Reshaping a nanobody against a DNA methylase

The surface this nanobody covers on its target, a DNA methylase from Pseudomonadota or possibly one domain of it, is made mostly of loops and strands, with a little helix. It offers a mix of hydrophobic side chains, charged groups and exposed backbone.

Target sequence: MLNEIVAHNDLKIRVHEGFFTAFEGNELLSKFIEALPWESMKIKMFGREVVIPRLQCWVGDDGCDYSYSGNKLNRQPWTSELLMIKEKIRCQANLEFNSVLVNYYRDGQDSMGWHADDEQELGKNPTIAALSFGGERDLVFKNILSKETLAIPQLHGALIIIDGQTQKYWQHSIKKTKKFISPRINLTFRNIMFLN

Starting nanobody: EVQLVESGGGVVQPGGSLRLSCAASGFEGRTYRFYWYRQAAGIERELIASISRTGARPYVDSVKGRFTISRDNSENTMYLQMNSLRAEDTGLYYCASELPGFFGDDDDDFDYWGQGTLVTVSS

Modelled complex:
Amino acid sequence: MLNEIVAHNDLKIRVHEGFFTAFEGNELLSKFIEALPWESMKIKMFGREVVIPRLQCWVGDDGCDYSYSGNKLNRQPWTSELLMIKEKIRCQANLEFNSVLVNYYRDGQDSMGWHADDEQELGKNPTIAALSFGGERDLVFKNILSKETLAIPQLHGALIIIDGQTQKYWQHSIKKTKKFISPRINLTFRNIMFLN
Amino acid sequence: EVQLVESGGGVVQPGGSLRLSCAASGFEGRTYRFYWYRQAAGIERELIASISRTGARPYVDSVKGRFTISRDNSENTMYLQMNSLRAEDTGLYYCASELPGFFGDDDDDFDYWGQGTLVTVSS
């Protein structure tokens, strides 16, 4: 299952191509697009509200609260498909997660700006699993100090595990593009630490 | 809005120490990543250290072991402890913070910047 390890200047990424077959991925993509309760998040920036360029669905165990730059997402219960995927990750990668943020990129204009997964509720040096379906997009990493960039393609049905001290030294993004890109769904699994 | 105000600059001899402070205000319930930059006369600003929300502290090689970045979240203040100062450390020191990444535009470099505090290491 593991196809590649990328280890470079505290970047540590494991790539599992074909974690789902193309057929399985197409089935899941269609089901998620139709069934998940997508939210269009707005954020306040310089006194204005702006729309984040993607749709999102936050799923997690009871008590898993998550905010993004001071904005909370409505927590949804696990679906049977998301539970199956979580269990497959546990069995094949030996990783357990209590939440998943599902991002829906409708076309090349949907994007994600530079950030690290360094929210307080994730703890230090979190391990993150990202599973992609649909149109290929690069996950571009930028070193916080050197500004070096490195692109990891997120292929249909591929699982990427972001590990080690990656979130300490690197930010990541998905760039806008004018190329024709089919719809893409990315599942980002995280372990939320309860601060109750 | 976020405002950043540096202090603590001054004149020191080689081998000396200084502690810079950066007071931050205007957070809207968010914790930002903070940076120290420096700029010698006639040279572009260089990033020298950063501190994340969770306390990760990457440094460039030229200051590793001599400089320590820290933050006090209760006072919204960031610090740069500079030890074993050298003539080449002379320059204007800025603190900066970056906007959370929401858009995938190239060169979206909206950072908040302080006005800078001057450090002079006399030989």

Every structure and effect described here comes from a computational prediction, with nothing measured. Residues are numbered sequentially along each chain, not by an antibody scheme. Each variant is made from the best design so far, the incumbent, and compared with it. Replacements are always in the binder.

1. If the Gly104 to Tyr variant were built, would it beat the starting design at binding? Most likely yes, by the prediction, and it becomes the incumbent. This CDR3 position trades backbone hydrogen bonds with the target's Ser111 and Lys176 for one with Gly113, which also gains a bond to binder Gly101. No contact of the tyrosine ring explains the gain, so replacing flexible glycine may help by changing the loop's shape.

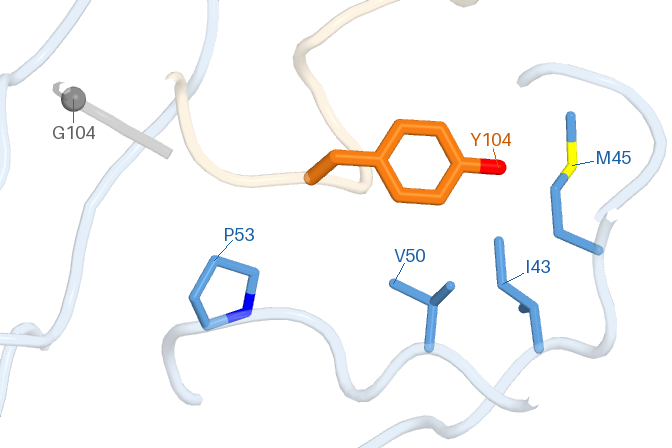
Gly104 to Tyr near target Ile43, Met45, Val50 and Pro53 (blue), with the old binder laid onto the new pose, the old residue gray and the new orange. Dashes in these pictures mark polar contacts in a single prediction; the discussion ignores those that don't recur across predictions.

2. Suppose we introduce Phe102 to Leu in CDR3: what happens to binding? It is predicted to stay about level, and the incumbent remains. Leucine keeps the backbone hydrogen bond to target Arg54 and the packing against Tyr68 and His115, while exchanging Leu101 for Met112. An aromatic ring seems unnecessary here.

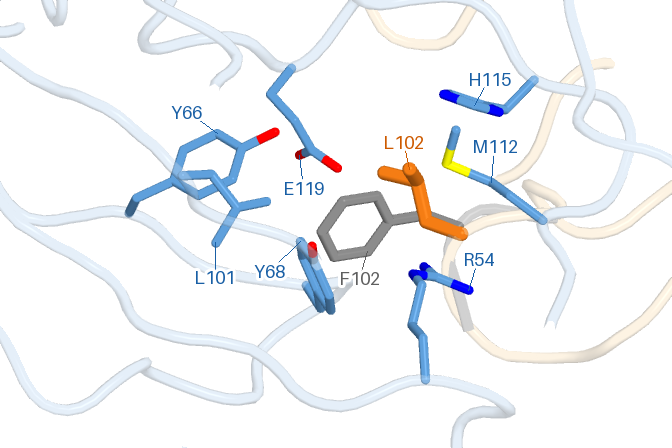
Phe102 to Leu among target Arg54, Tyr68, Leu101, Met112 and His115.

3. In the model, does Pro58 to Leu tighten or loosen the complex? It tightens it greatly, and the replacement is carried forward. Proline at this CDR2 position rests on target Leu145 and Tyr169, whereas leucine also reaches Ile144 and Lys168. Its longer, branched side chain probably buries more of this largely hydrophobic patch.

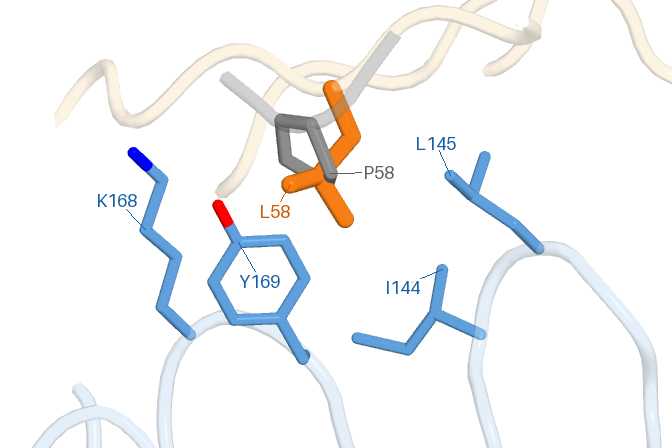
Pro58 to Leu beside target Ile144, Leu145, Lys168 and Tyr169.

4. Is Arg30 to Tyr, in CDR1, neutral as far as binding goes? Yes, it is predicted to be roughly neutral, so arginine stays. Both residues lie against target Met45. Arginine hydrogen-bonds to the backbone of target Ser69, while tyrosine packs against that serine and bonds to the backbone of Lys44. One bond plausibly compensates for the other.

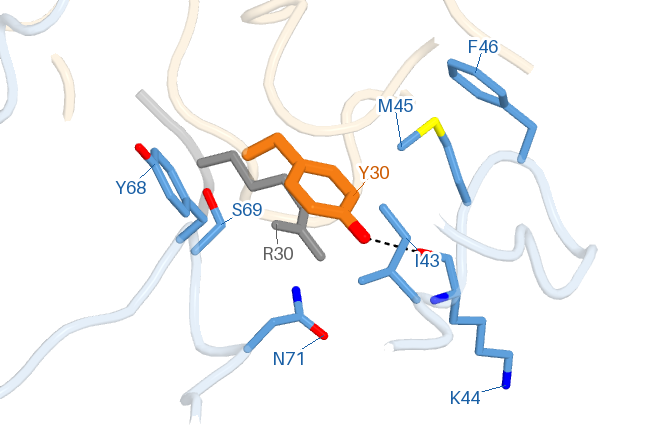
Arg30 to Tyr near target Lys44, Met45 and Ser69.

5. Does Arg30 to His, together with Pro100 to Lys, weaken the interaction? Yes, the modelled interaction weakens, and neither is kept. Histidine bonds to the backbone of target Lys44 but gives up Met45 and Ser69. In CDR3, proline only grazes target Ser69, Trp114 and His115, and lysine merely brushes Ser69 and Glu119, forming no salt bridge. Either replacement could be responsible.

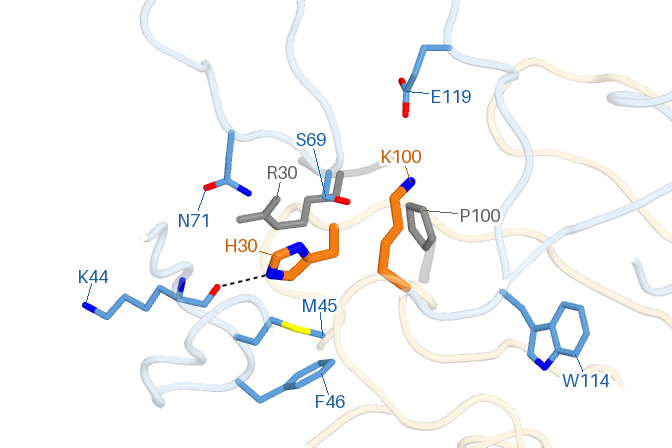
Arg30 to His and Pro100 to Lys, with target Lys44, Met45, Ser69 and Glu119.

6. Is Arg33 to Phe a variant you would regret ordering? Probably: predicted binding gets far worse, and the incumbent stands. This CDR1 arginine forms a salt bridge with target Asp118. Phenylalanine has no charge to offer the aspartate, and the model cannot place it reliably, so the structural explanation is tentative.

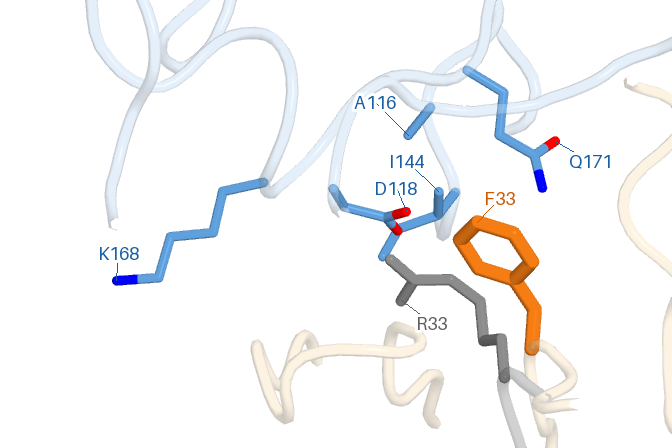
Arg33 to Phe near target Ala116, Asp118 and Ile144.

7. Assuming the Arg33 to Lys variant were built, would it beat the incumbent? Probably not; it is predicted to fall far short and is set aside. Lysine keeps the positive charge, yet loses the bridge to target Asp118 and only skims Ile144. Binder Glu28 also loses hold of target Phe46. In this incumbent, charge alone appears insufficient without arginine's reach and broad hydrogen-bonding tip.

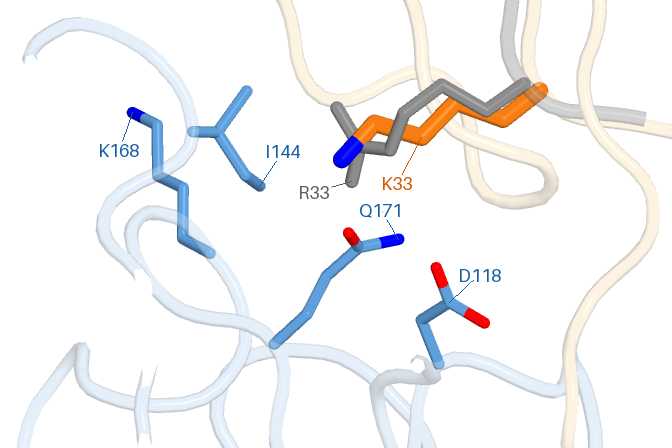
Arg33 to Lys near target Asp118, Ile144 and Gln171.

8. What happens to binding if we introduce Ala56 to Asp along with Pro100 to Asn? Predicted binding increases sharply, and this variant becomes the incumbent. In CDR2, alanine's faint contact with target Lys168 gives way to a salt bridge with Lys124. In CDR3, asparagine's amide hydrogen-bonds to target Ser69 and Glu119, which proline's ring cannot do. Binder Tyr32 also engages target His115, Ala116 and Asp118, while binder Arg33 and Arg53 lose their bridges to that aspartate. Those bridges seem dispensable in this arrangement, and neither replacement can be credited alone.

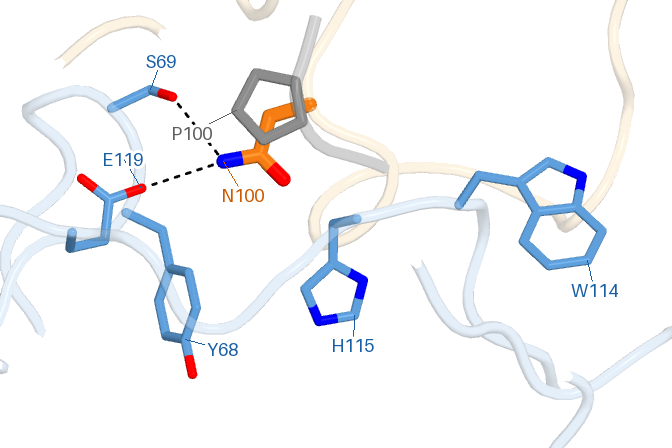
Pro100 to Asn among target Ser69, Trp114, His115 and Glu119.

9. Does Leu99 to Asp, combined with Asn100 to Ser, tighten or loosen the modelled complex? It loosens it greatly, so both CDR3 replacements are dropped. Leucine covers target Met45 and Phe46; aspartate keeps Met45 and bonds to Ser69 but leaves Phe46. Serine lies against target Tyr68 without asparagine's hydrogen bonds. A charge beside a hydrophobic patch and a shorter polar side chain could each contribute.

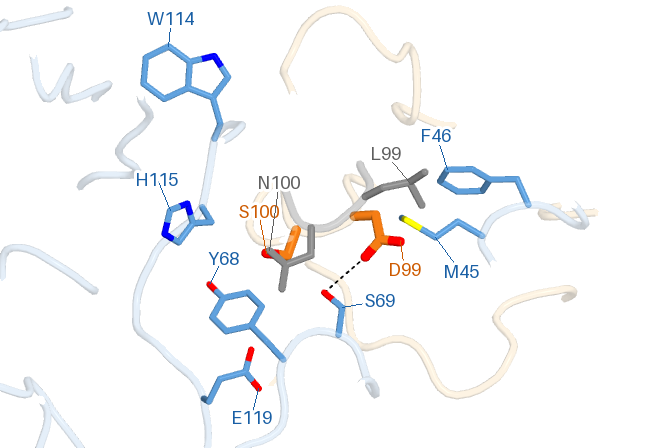
Leu99 to Asp and Asn100 to Ser, with target Met45, Phe46, Tyr68, Ser69 and Glu119.

10. Is Tyr32 to Arg a neutral replacement? No, it is predicted to be strongly detrimental, and tyrosine stays. This CDR1 tyrosine packs against target His115 and Asp118 and hydrogen-bonds to both Asp118 and the Ala116 backbone. Arginine makes only glancing contact with target Phe46. Binder Arg33 regains its salt bridge without rescuing the variant, which suggests that the site suits a rigid ring with a polar tip.

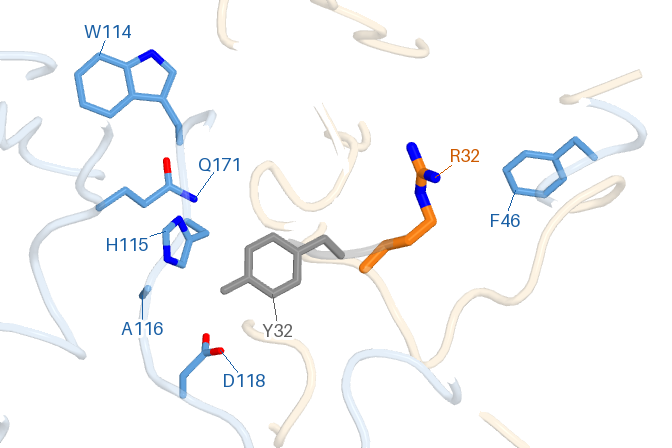
Tyr32 to Arg near target Phe46, His115, Ala116 and Asp118.

11. Does Glu28 to Asp, paired with Asp105 to Pro, weaken the interaction? Yes, the computed interaction weakens, and the incumbent holds. In CDR1, the shorter acid keeps its hydrogen bond to the backbone of target Phe46 but no longer packs against that residue. In CDR3, proline forfeits the packing and salt bridge with target Lys176 and scarcely reaches Val50. The two effects cannot be separated.

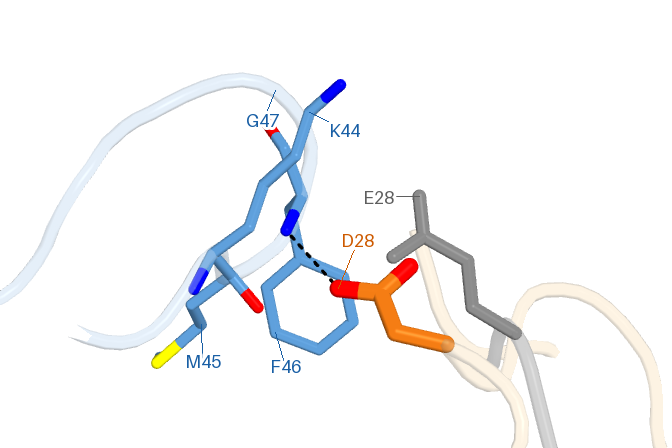
Glu28 to Asp beside target Lys44, Met45, Phe46 and Gly47.

12. Would you regret ordering Phe102 to Leu on the present incumbent? Not really: expected binding is about unchanged, and phenylalanine is retained. The ring now packs against target Arg54, Gln56, Tyr68 and Leu101, while leucine uses Tyr68, Met112 and His115. Both keep the backbone bond to target Arg54, so either hydrophobic side chain again appears adequate.

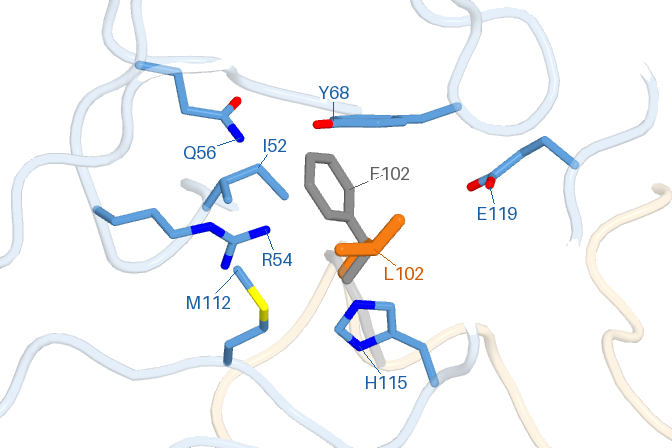
Phe102 to Leu among target Arg54, Gln56, Tyr68, Met112 and His115.

13. If the Glu28 to Lys variant were built, would it outdo the incumbent? Probably not; predicted binding is far weaker, and glutamate stays. Lysine loses both the packing and the backbone hydrogen bond at target Phe46, and finds no stable partner. Glutamate and aspartate can both accept a hydrogen bond from a backbone amide, whereas lysine's side chain cannot, which may explain the loss.

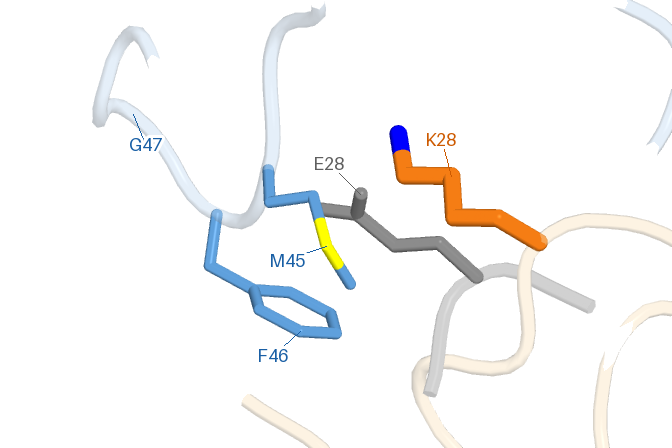
Glu28 to Lys beside target Met45, Phe46 and Gly47.

14. Suppose we introduce Phe103 to Val in CDR3: how does binding respond? It stays about the same in the model, leaving the incumbent in place. Valine keeps target Ile43 and Tyr68 but loses Ile52 and Asn71. Nearby, binder Tyr104 loses its backbone bond to target Gly113, while binder Asp105 gains contacts with target Ser111 and Gly113. These adjustments may offset one another.

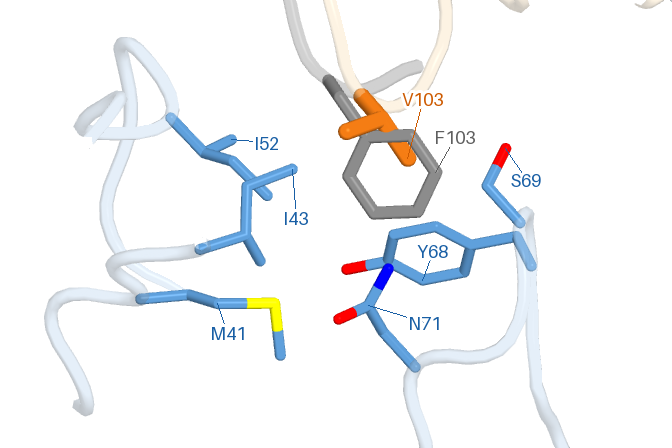
Phe103 to Val among target Ile43, Ile52, Tyr68 and Asn71.

15. In the model, does Leu58 to Asp tighten or loosen the complex? It loosens it severely, and leucine is kept. Leucine lies across target Ile144, Leu145, Lys168 and Tyr169, while aspartate's placement is too uncertain to interpret. A short, charged side chain is probably a poor match for this greasy surface.

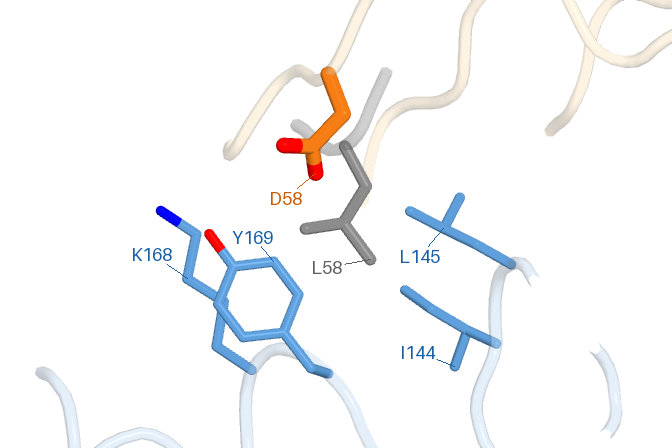
Leu58 to Asp beside target Ile144, Leu145, Lys168 and Tyr169.

The best design overall is variant 8, which carries Ala56 to Asp, Pro58 to Leu, Pro100 to Asn and Gly104 to Tyr. It is predicted to bind far better than the start, with a confidently modelled interface.

Final nanobody: EVQLVESGGGVVQPGGSLRLSCAASGFEGRTYRFYWYRQAAGIERELIASISRTGDRLYVDSVKGRFTISRDNSENTMYLQMNSLRAEDTGLYYCASELNGFFYDDDDDFDYWGQGTLVTVSS

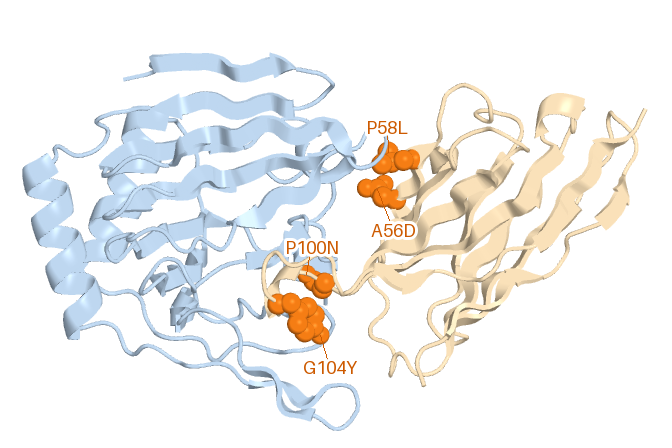
The final complex, with the target pale blue, the binder pale orange and side chains that differ from the start as orange spheres.

For this target, the predictions favor hydrophobic cover on two patches: binder Leu58 on the surface around target Leu145 and Tyr169 and, less certainly, binder Leu99 on target Met45 and Phe46. In CDR1 they favor precise polar partners, with Tyr32 facing target Asp118 and Glu28 meeting the backbone of target Phe46. Arginine is preferred at binder position 33, although it is tested only while it holds its salt bridge.

In CDR3 the predictions favor tyrosine over glycine at 104 and tolerate a smaller hydrophobic residue at either 102 or 103. Paired replacements also support acids at binder positions 56 and 105, opposite target Lys124 and Lys176, and an amide at binder position 100, between target Ser69 and Glu119. The clearest choices to avoid in the binder are aspartate at 58, lysine at 28, arginine at 32, and phenylalanine or lysine at 33.